A tyrosine, next to a histidine in a loop between strands, was the most distinctive residue of this site on an exosome protein from Thermoprotei. All structures and binding outcomes described here were computed, not measured.

Target sequence: MAKIVSIEISAIRHMTEDEKKVEACINALLPPEEREKSKLIKTNTKGHYGNEITYMKLAEVSDPERVGSFILNNLDEYSKNIISMTAEQRIEGKKLYIRLHKHLLLDNKLVISDSDEAVRVAIKFTSEESLKKTLEELRKRR

Starting design, a 93-residue minibinder: GDEEEEKIAKFFYEEINPILDKLKEIVPELLKKPKSKKEKEEYEAVRELIRRLEIYRKRGAKELKSSFLSLDNLEKLYKLLKKFIEREEKKAR

Modelled complex:
């Protein structure tokens, strides 16, 4: 039975950052078979002084269970520990919020970060119970 | 490769650093008395760009190699910030 209803992955490309590298960070969170099926939406805008900003978002992921499992299973051990220890700070109802270091994603390393230089992941579960079960399984699999 | 990363580091230290030093001198003073909400928002946006550039400056050349920086992005940013400085210098006359 699928436990994950939807996944939202987003990042902001700031004027100092190469667009293709930010895209690659988002793609690193997708298993290869999902990369061609998912539509990345980009919104180009300018900040208050004309500084370029691009908002990038994947909101309609074709297989949320596969993508969510990929992300959770490929978190490094440090990140699994941090998420387990701080779970209540990262949960809002049925949603688990995770932020991952942008530059480490270029190296295919999924490492939790709470800084502005992060890719945001929001995982919506079928229930609060299935979310709790998933976090408990994440802790035990280490 | 190494050649592109060397160009990025050189451009940063030769062109960006002086602009960044100048901006750090003037932007805090500009934020004390903006003439409008629009001007305040513009100064705050430039302050944020300064903050982001400072991250790269403080981490040094090795971090620049592993960063999201590109020469094209730095050249665009340089032009934008230089235009800002020129505009504010004209206002001060």
């Amino acid at each position: 039975m699928a436990k994950i209803v939807s996944i939202e992955i987003s990042a902001i490309r700031h004027m100092t950052e190469d667009e293709k590298k930010v895209e690659a960070c988002i793609n690193a969170l997708l298993p290869p078979e999902e990369r061609e099926k998912s539509k990345l939406i980009k919104t180009n805008t300018k900040g208050h002084y004309g500084n370029e900003i691009t908002y990038m978002k994947l909101a309609e992921v074709s297989d949320p269970e596969r993508v969510g499992s990929f992300i959770l299973n490929n978190l490094d051990e440090y990140s699994k520990n941090i998420i387990s220890m701080t779970a209540e700070q990262r949960i809002e109802g049925k949603k688990l919020y995770i932020r991952l270091h942008k530059h480490l994603l270029l190296d295919n390393k999924l490492v939790i970060s709470d800084s502005d230089e992060a890719v945001r992941v929001a995982i919506k579960f079928t229930s609060e119970e299935s979310l709790k079960k998933t976090l408990e399984e994440l802790r035990k699999r280490r | 490769g190494d050649e592109e990363e060397e160009k990025i580091a050189k451009f940063f230290y030769e062109e960006i650093n002086p602009i960044l030093d100048k901006l750090k001198e003037i932007v805090p003073e500009l934020l004390k008395k903006p003439k409008s909400k629009k001007e305040k928002e513009e100064y705050e946006a430039v302050r944020e760009l300064i903050r982001r550039l400072e991250i790269y400056r403080k981490r040094g050349a090795k971090e620049l190699k592993s960063s999201f920086l590109s020469l094209d992005n730095l050249e665009k940013l340089y032009k934008l910030l230089k235009k800002f400085i020129e505009r504010e210098e004209k206002k001060a006359r």

That tyrosine, target Y49, lay against binder E42 and V46 in helix 2 and L80 and F84 in helix 4. Elsewhere, binder R52 reached target H14 and E117, while F68, in a binder loop, rested against the target helices bearing V22 and L106. This design was the first baseline, and only a better candidate replaced it.

## Candidate 1: R52L, L80S

Predicted effect on affinity, R52L with L80S: strongly detrimental. R52 had hydrogen-bonded to target H14 and formed a salt bridge with E117, while L80 had covered target M15, Y49 and N51. No reliable complex emerged, possibly because the pair removed both a charged anchor and a hydrophobic one.

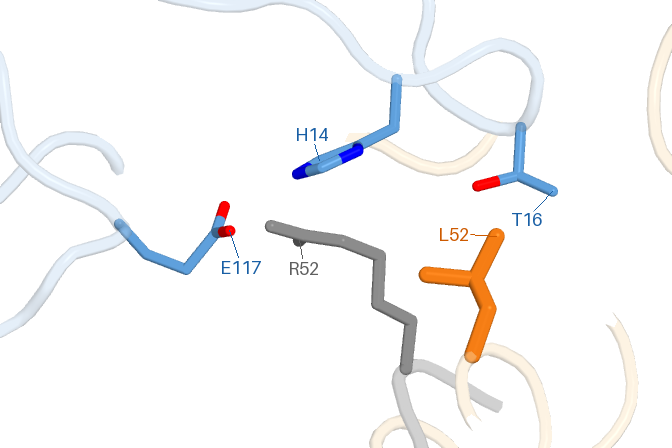
R52L is shown with the old side chain in gray, the new one in orange and target H14, T16 and E117 in blue. Throughout, dashed lines are the polar contacts of just the one model drawn; the discussion ignores those that don't recur across predictions.

## Candidate 2: A45V, K83D

With A45V and K83D, the binder was expected to bind less avidly. A45 had sat against target H48, and K83 had only grazed target Y49. The binder could not be placed with confidence, so crowding by the branched valine remained a conjecture.

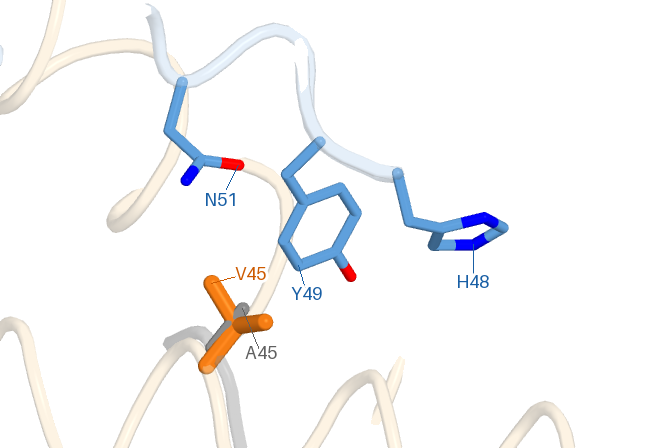
A45V is shown with target H48, Y49 and N51.

## Candidate 3: A45L, S70H

With A45L and S70H in place, the modelled binder plausibly bound far worse. Leucine enlarged the side chain facing target H48, and histidine replaced a loop serine at the edge of target T16 and D18. Either might have been too bulky, but there was no dependable structure to inspect.

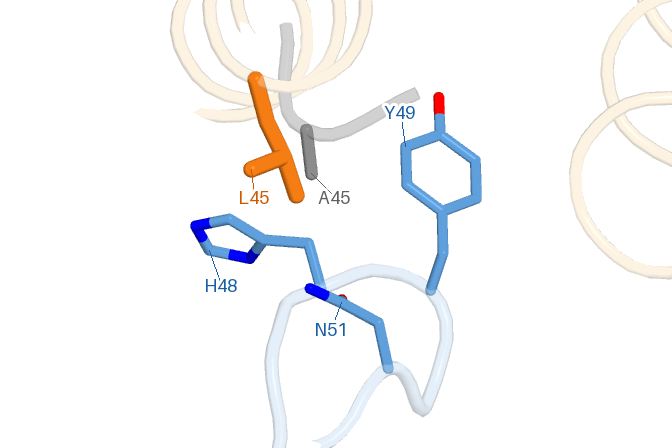
A45L is shown with target H48, Y49 and N51.

## Candidate 4: R52H, N73Y, F84D, R87Q

The computed effect of R52H, N73Y, F84D and R87Q on affinity was detrimental. R52 had held target H14 and E117, N73 had bonded to the backbone of target E17, and F84 and, marginally, R87 had met target Y49. With several anchors altered and the new placement uncertain, no single cause stood out.

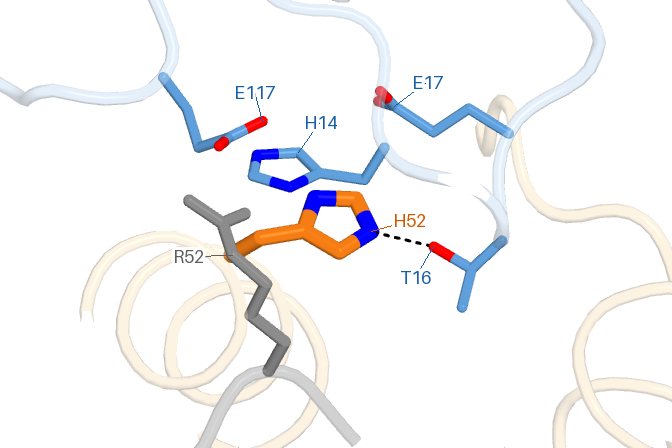
R52H is shown with target H14, T16, E17 and E117.

## Candidate 5: A45K, F84Q

With A45K and F84Q, the binder was predicted to bind much less avidly. A45 and F84 had offered nonpolar surfaces to target H48 and Y49, respectively. Flexible polar replacements probably suited that loop less well, though no convincing arrangement was found to confirm it.

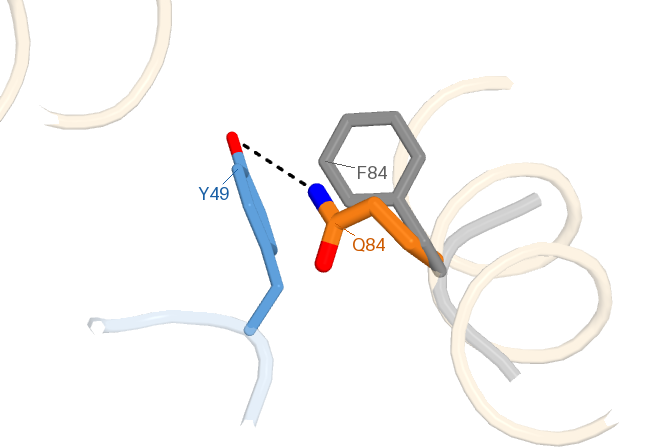
F84Q is shown with target Y49.

## Candidate 6: L53I, K76I

Once L53I and K76I were in place, modelled binding was far worse. L53 had brushed target T16, and K76 had formed a salt bridge with target E52. Isoleucine could not supply that charge, one possible reason why no clear binding mode emerged.

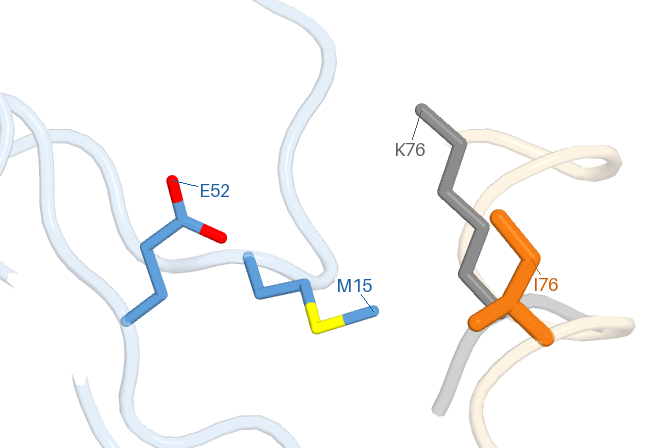
K76I is shown with target M15 and E52.

## Candidate 7: E41Y, F68T

Predicted effect on affinity, E41Y with F68T: beneficial. Y41, in helix 2, kept the contact with target H48. T68 covered less of the target helices than phenylalanine had, but retained the backbone hydrogen bond to target D18 and added a bond to E17.

Binder L69 and S70 also gained backbone hydrogen bonds to target K21 and T16, suggesting that the smaller residue let the loop settle closer. Neither change was tested alone, and both entered the baseline.

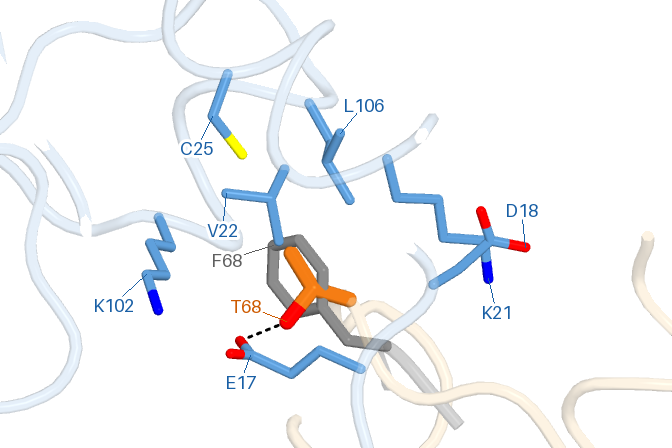
F68T is shown with target E17, D18, K21, V22, C25, K102 and L106.

## Candidate 8: E42H, R51K, L77Y, F84N

With E42H, R51K, L77Y and F84N, the binder was expected to hold the target less tightly. H42 touched target H48 as well as Y49, and Y77 kept leucine's contacts with target M15 and T16. The likelier costs were at binder K51, which lost the salt bridge to target D116, and N84, which let go of target Y49.

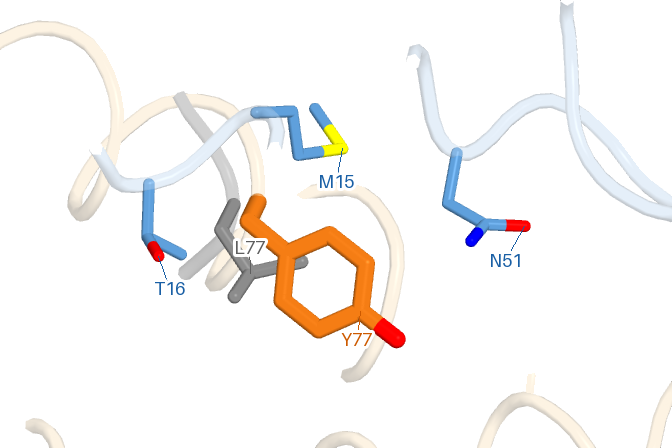
L77Y is shown with target M15, T16 and N51.

## Candidate 9: V46T, S66N

With V46T and S66N in place, the modelled binder plausibly bound better. Threonine, similar to valine in shape but carrying a hydroxyl, turned a packing contact with target Y49 into a hydrogen bond. Binder E42 moved from that tyrosine to bond with target H48, while N66, in helix 3, only skimmed target H103 and L106. The new bonds may have explained the gain, and both changes were carried forward.

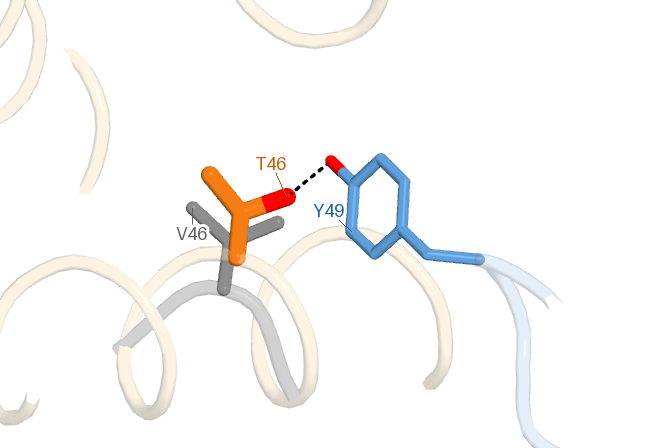
V46T is shown with target Y49.

## Candidate 10: R52Y, L77A

Computed effect on affinity, R52Y with L77A: strongly detrimental. Y52 lay against target H14, E17 and E117 and bonded to E17, but gave up arginine's salt bridge and its bond to H14. A77 still touched target M15. The binder shifted, and its weakened hold on the target's G47–Y49 loop, including the lost bond from binder T46, may have been the cost.

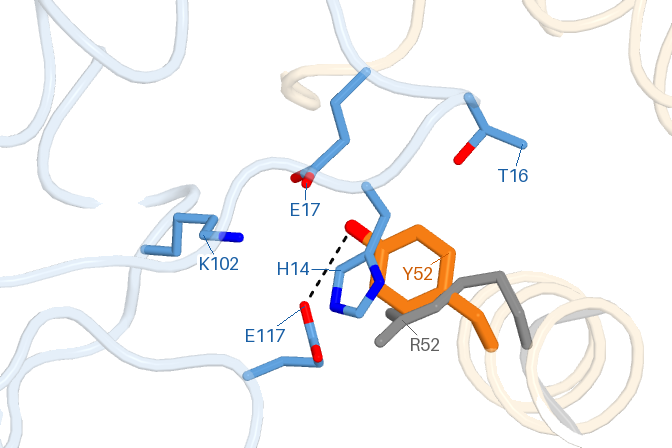
R52Y is shown with target H14, T16, E17, K102 and E117.

## Candidate 11: R52K, L77F

With R52K and L77F, the binder was predicted to bind less avidly. Lysine kept the charge but lost target H14 and scarcely reached E117, suggesting that charge alone could not replace arginine's broad, hydrogen-bonding tip. F77 spread from target M15 onto T16 and N51, and the binder moved, breaking the bond between its E42 and target H48.

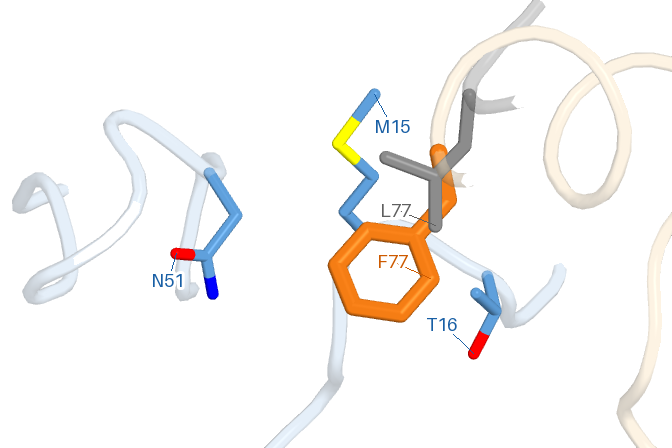
L77F is shown with target M15, T16 and N51.

## Candidate 12: E42D, L74I

With E42D and L74I in place, computed binding was far worse. Aspartate, one carbon shorter than glutamate, still touched target H48 but no longer hydrogen-bonded to it, while I74 made fuller contact with target T16. The shorter reach may have mattered, but the contacts did not readily explain so large a drop.

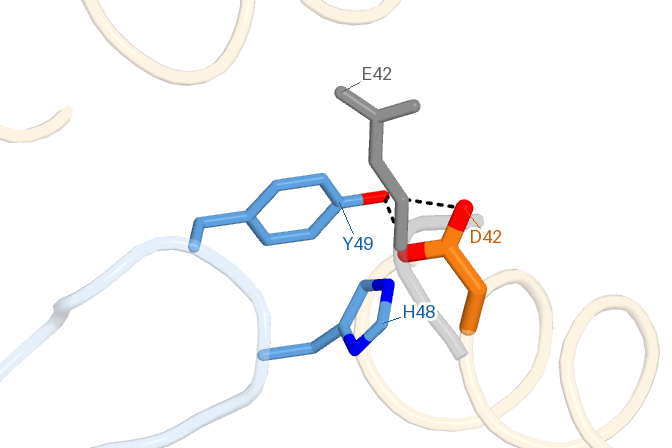
E42D is shown with target H48 and Y49.

## Candidate 13: E42L, R52E, T68S, L77Y

The predicted effect of E42L, R52E, T68S and L77Y on affinity was severely detrimental. E42L removed the group that had bonded to target H48, and R52E put a negative charge where arginine had paired with target E117. The other two altered side chains facing target E17 and M15. Charge repulsion was a reasonable suspect, although no trustworthy complex was obtained.

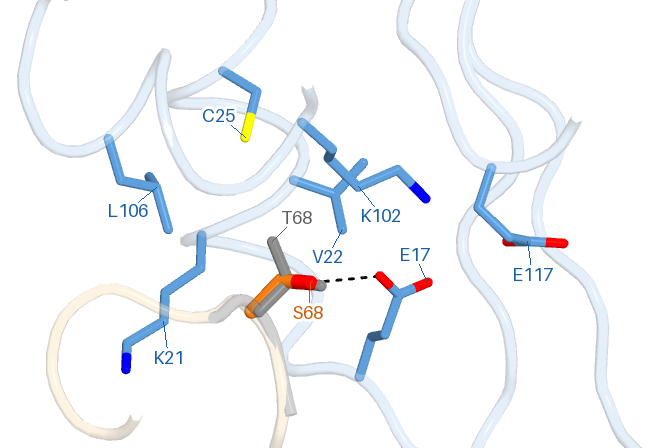
T68S is shown with target E17, K21, V22, K102 and L106.

## Candidate 14: T68S, L69F

With T68S and L69F, the binder was expected to bind about as before. Serine kept the hydrogen bonds to target E17 and D18 while losing contact with K21, V22, K102 and L106. F69 traded leucine's packing against target T16 for glancing contacts there and nearby. The loop's hydrogen bonds may have mattered more than its bulk, unless the changes offset each other. Neither was kept.

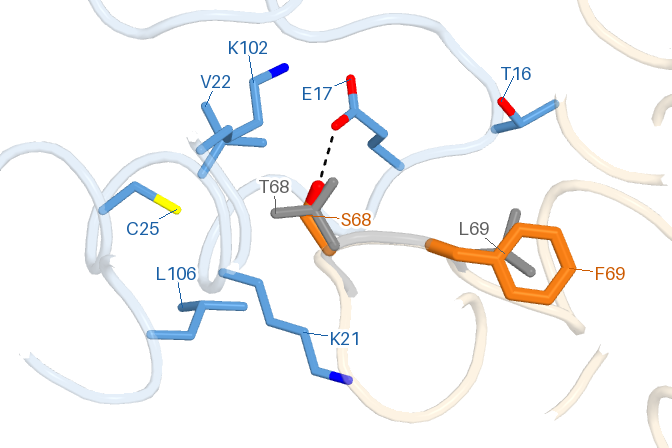
T68S and L69F are shown with target T16, E17, K21, V22, K102 and L106.

## Candidate 15: A45P, R52Q, L69Y, L81A

With A45P, R52Q, L69Y and L81A in place, the modelled binder plausibly bound far worse. Q52 bonded to target T16 but lost the salt bridge to E117, which Y69 now reached with a hydrogen bond. P45 and A81 both lost contact with target Y49. Proline, lacking a backbone amide hydrogen, may also have disturbed helix 2.

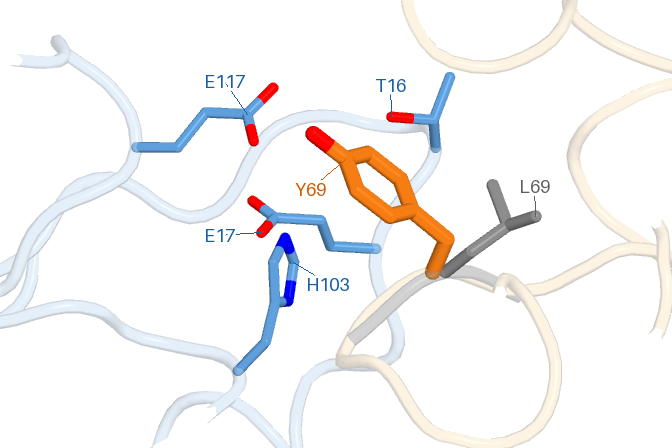
L69Y is shown with target T16, E17, H103 and E117.

## Candidate 16: N66R, L77Y

Expected effect on affinity, N66R with L77Y: detrimental. From a previously marginal position, R66 formed a salt bridge with target D107 but approached the like charge of K109. Y77 left target M15 for T16 and N51. The binder shifted and lost the bond from its E42 to target H48, perhaps outweighing the new ion pair.

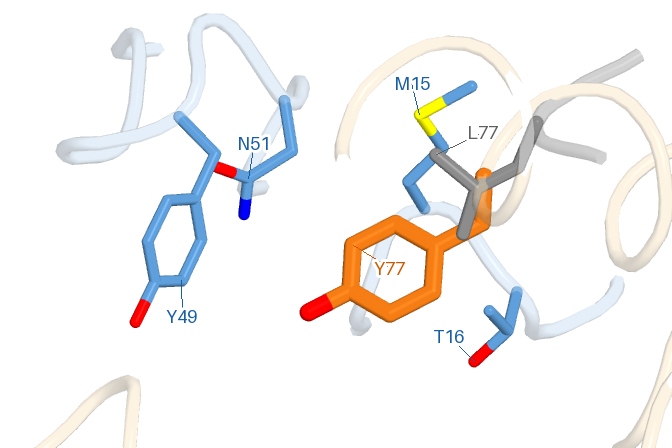
L77Y is shown with target M15, T16, Y49 and N51.

## Candidate 17: E5K, R52Y, L69F, L77A

With E5K, R52Y, L69F and L77A, the binder was predicted to bind more avidly. In place of arginine's salt bridge, Y52 hydrogen-bonded to target E17 and K102 and nestled among H14, D116 and E117. F69 extended from target T16 onto E17, with a backbone bond to K21. A77 stayed on target M15, and K5, in helix 1, made no lasting contact.

Candidate 10 had put R52Y and L77A on the same baseline, so the reversal came from adding L69F, E5K or both. Its place at the interface made F69 the likelier contributor. All four changes were carried forward.

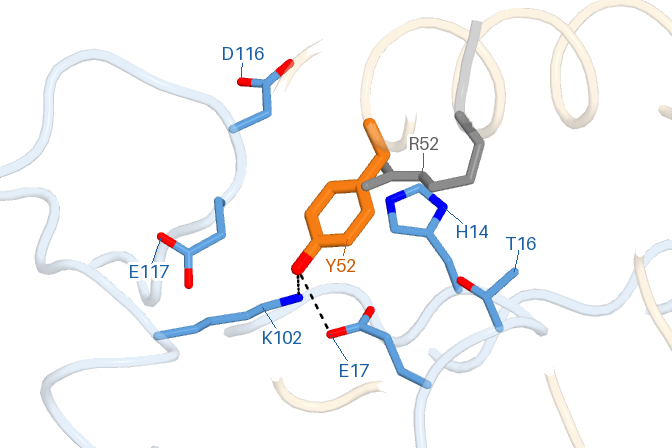
R52Y is shown with target H14, T16, E17, K102, D116 and E117.

## Candidate 18: E42S, F69L

With E42S and F69L in place, modelled binding was worse. S42 still touched target Y49 but lacked glutamate's hydrogen bonds to the backbone of H48 and Y49. L69 kept target T16 and K21 but lost E17. Bonds from binder Y56 to target E117, and from binder R59 to target H101 and S115, also disappeared, so either change may have loosened the wider interface.

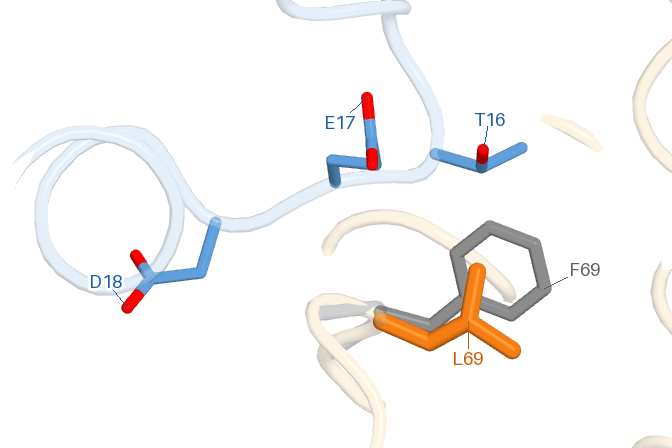
F69L is shown with target T16, E17 and D18.

## The resulting design

Candidate 17 was the best overall, with a confidently modelled interface and far better predicted binding than the start. It carried E5K, E41Y, V46T, R52Y, S66N, F68T, L69F and L77A.

Final sequence: GDEEKEKIAKFFYEEINPILDKLKEIVPELLKKPKSKKEKYEYEATRELIRYLEIYRKRGAKELKNSTFSLDNLEKAYKLLKKFIEREEKKAR

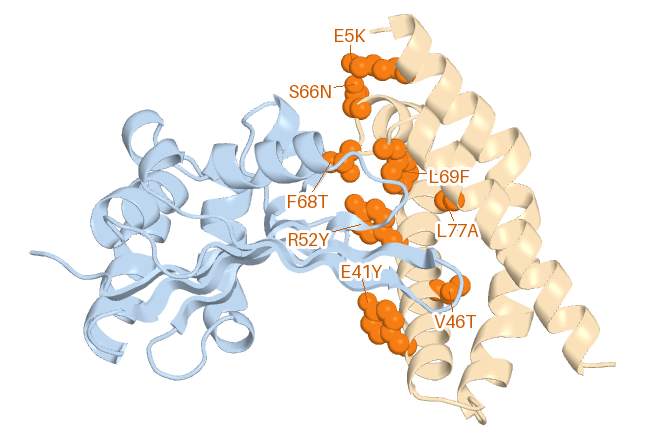
The whole final complex is shown with the target in pale blue, the binder in pale orange and the side chains that differ from the start as orange spheres.

## What the predictions favored

Along target T16 to K21, the predictions favored a hydrogen-bonded binder loop: a small hydroxyl residue at 68, backbone bonds from 68 through 70 and, in the final setting, phenylalanine at 69. Beside target H14 and E117, they favored a flat, hydrogen-bonding group at binder 52. This was arginine or, with the accompanying changes, tyrosine, in which case binder Y56 bonded to target E117 and binder R59 supplied the salt bridge.

At the target's H48–Y49 loop, the preferred binder had glutamate at 42 for hydrogen bonding, tyrosine at 41, a small alanine at 45 and an aromatic ring at 84. Over target M15 it had aliphatic side chains, with leucine at 49 and 80 and alanine or leucine at 77.

The predictions argued against replacing binder E42 or A45, putting an aromatic at 77, making 80 or 84 polar, or using leucine, histidine, lysine, glutamine or glutamate at 52. Every candidate combined changes, so these preferences were inferences, and a pair that fared badly alone could still belong in a better design.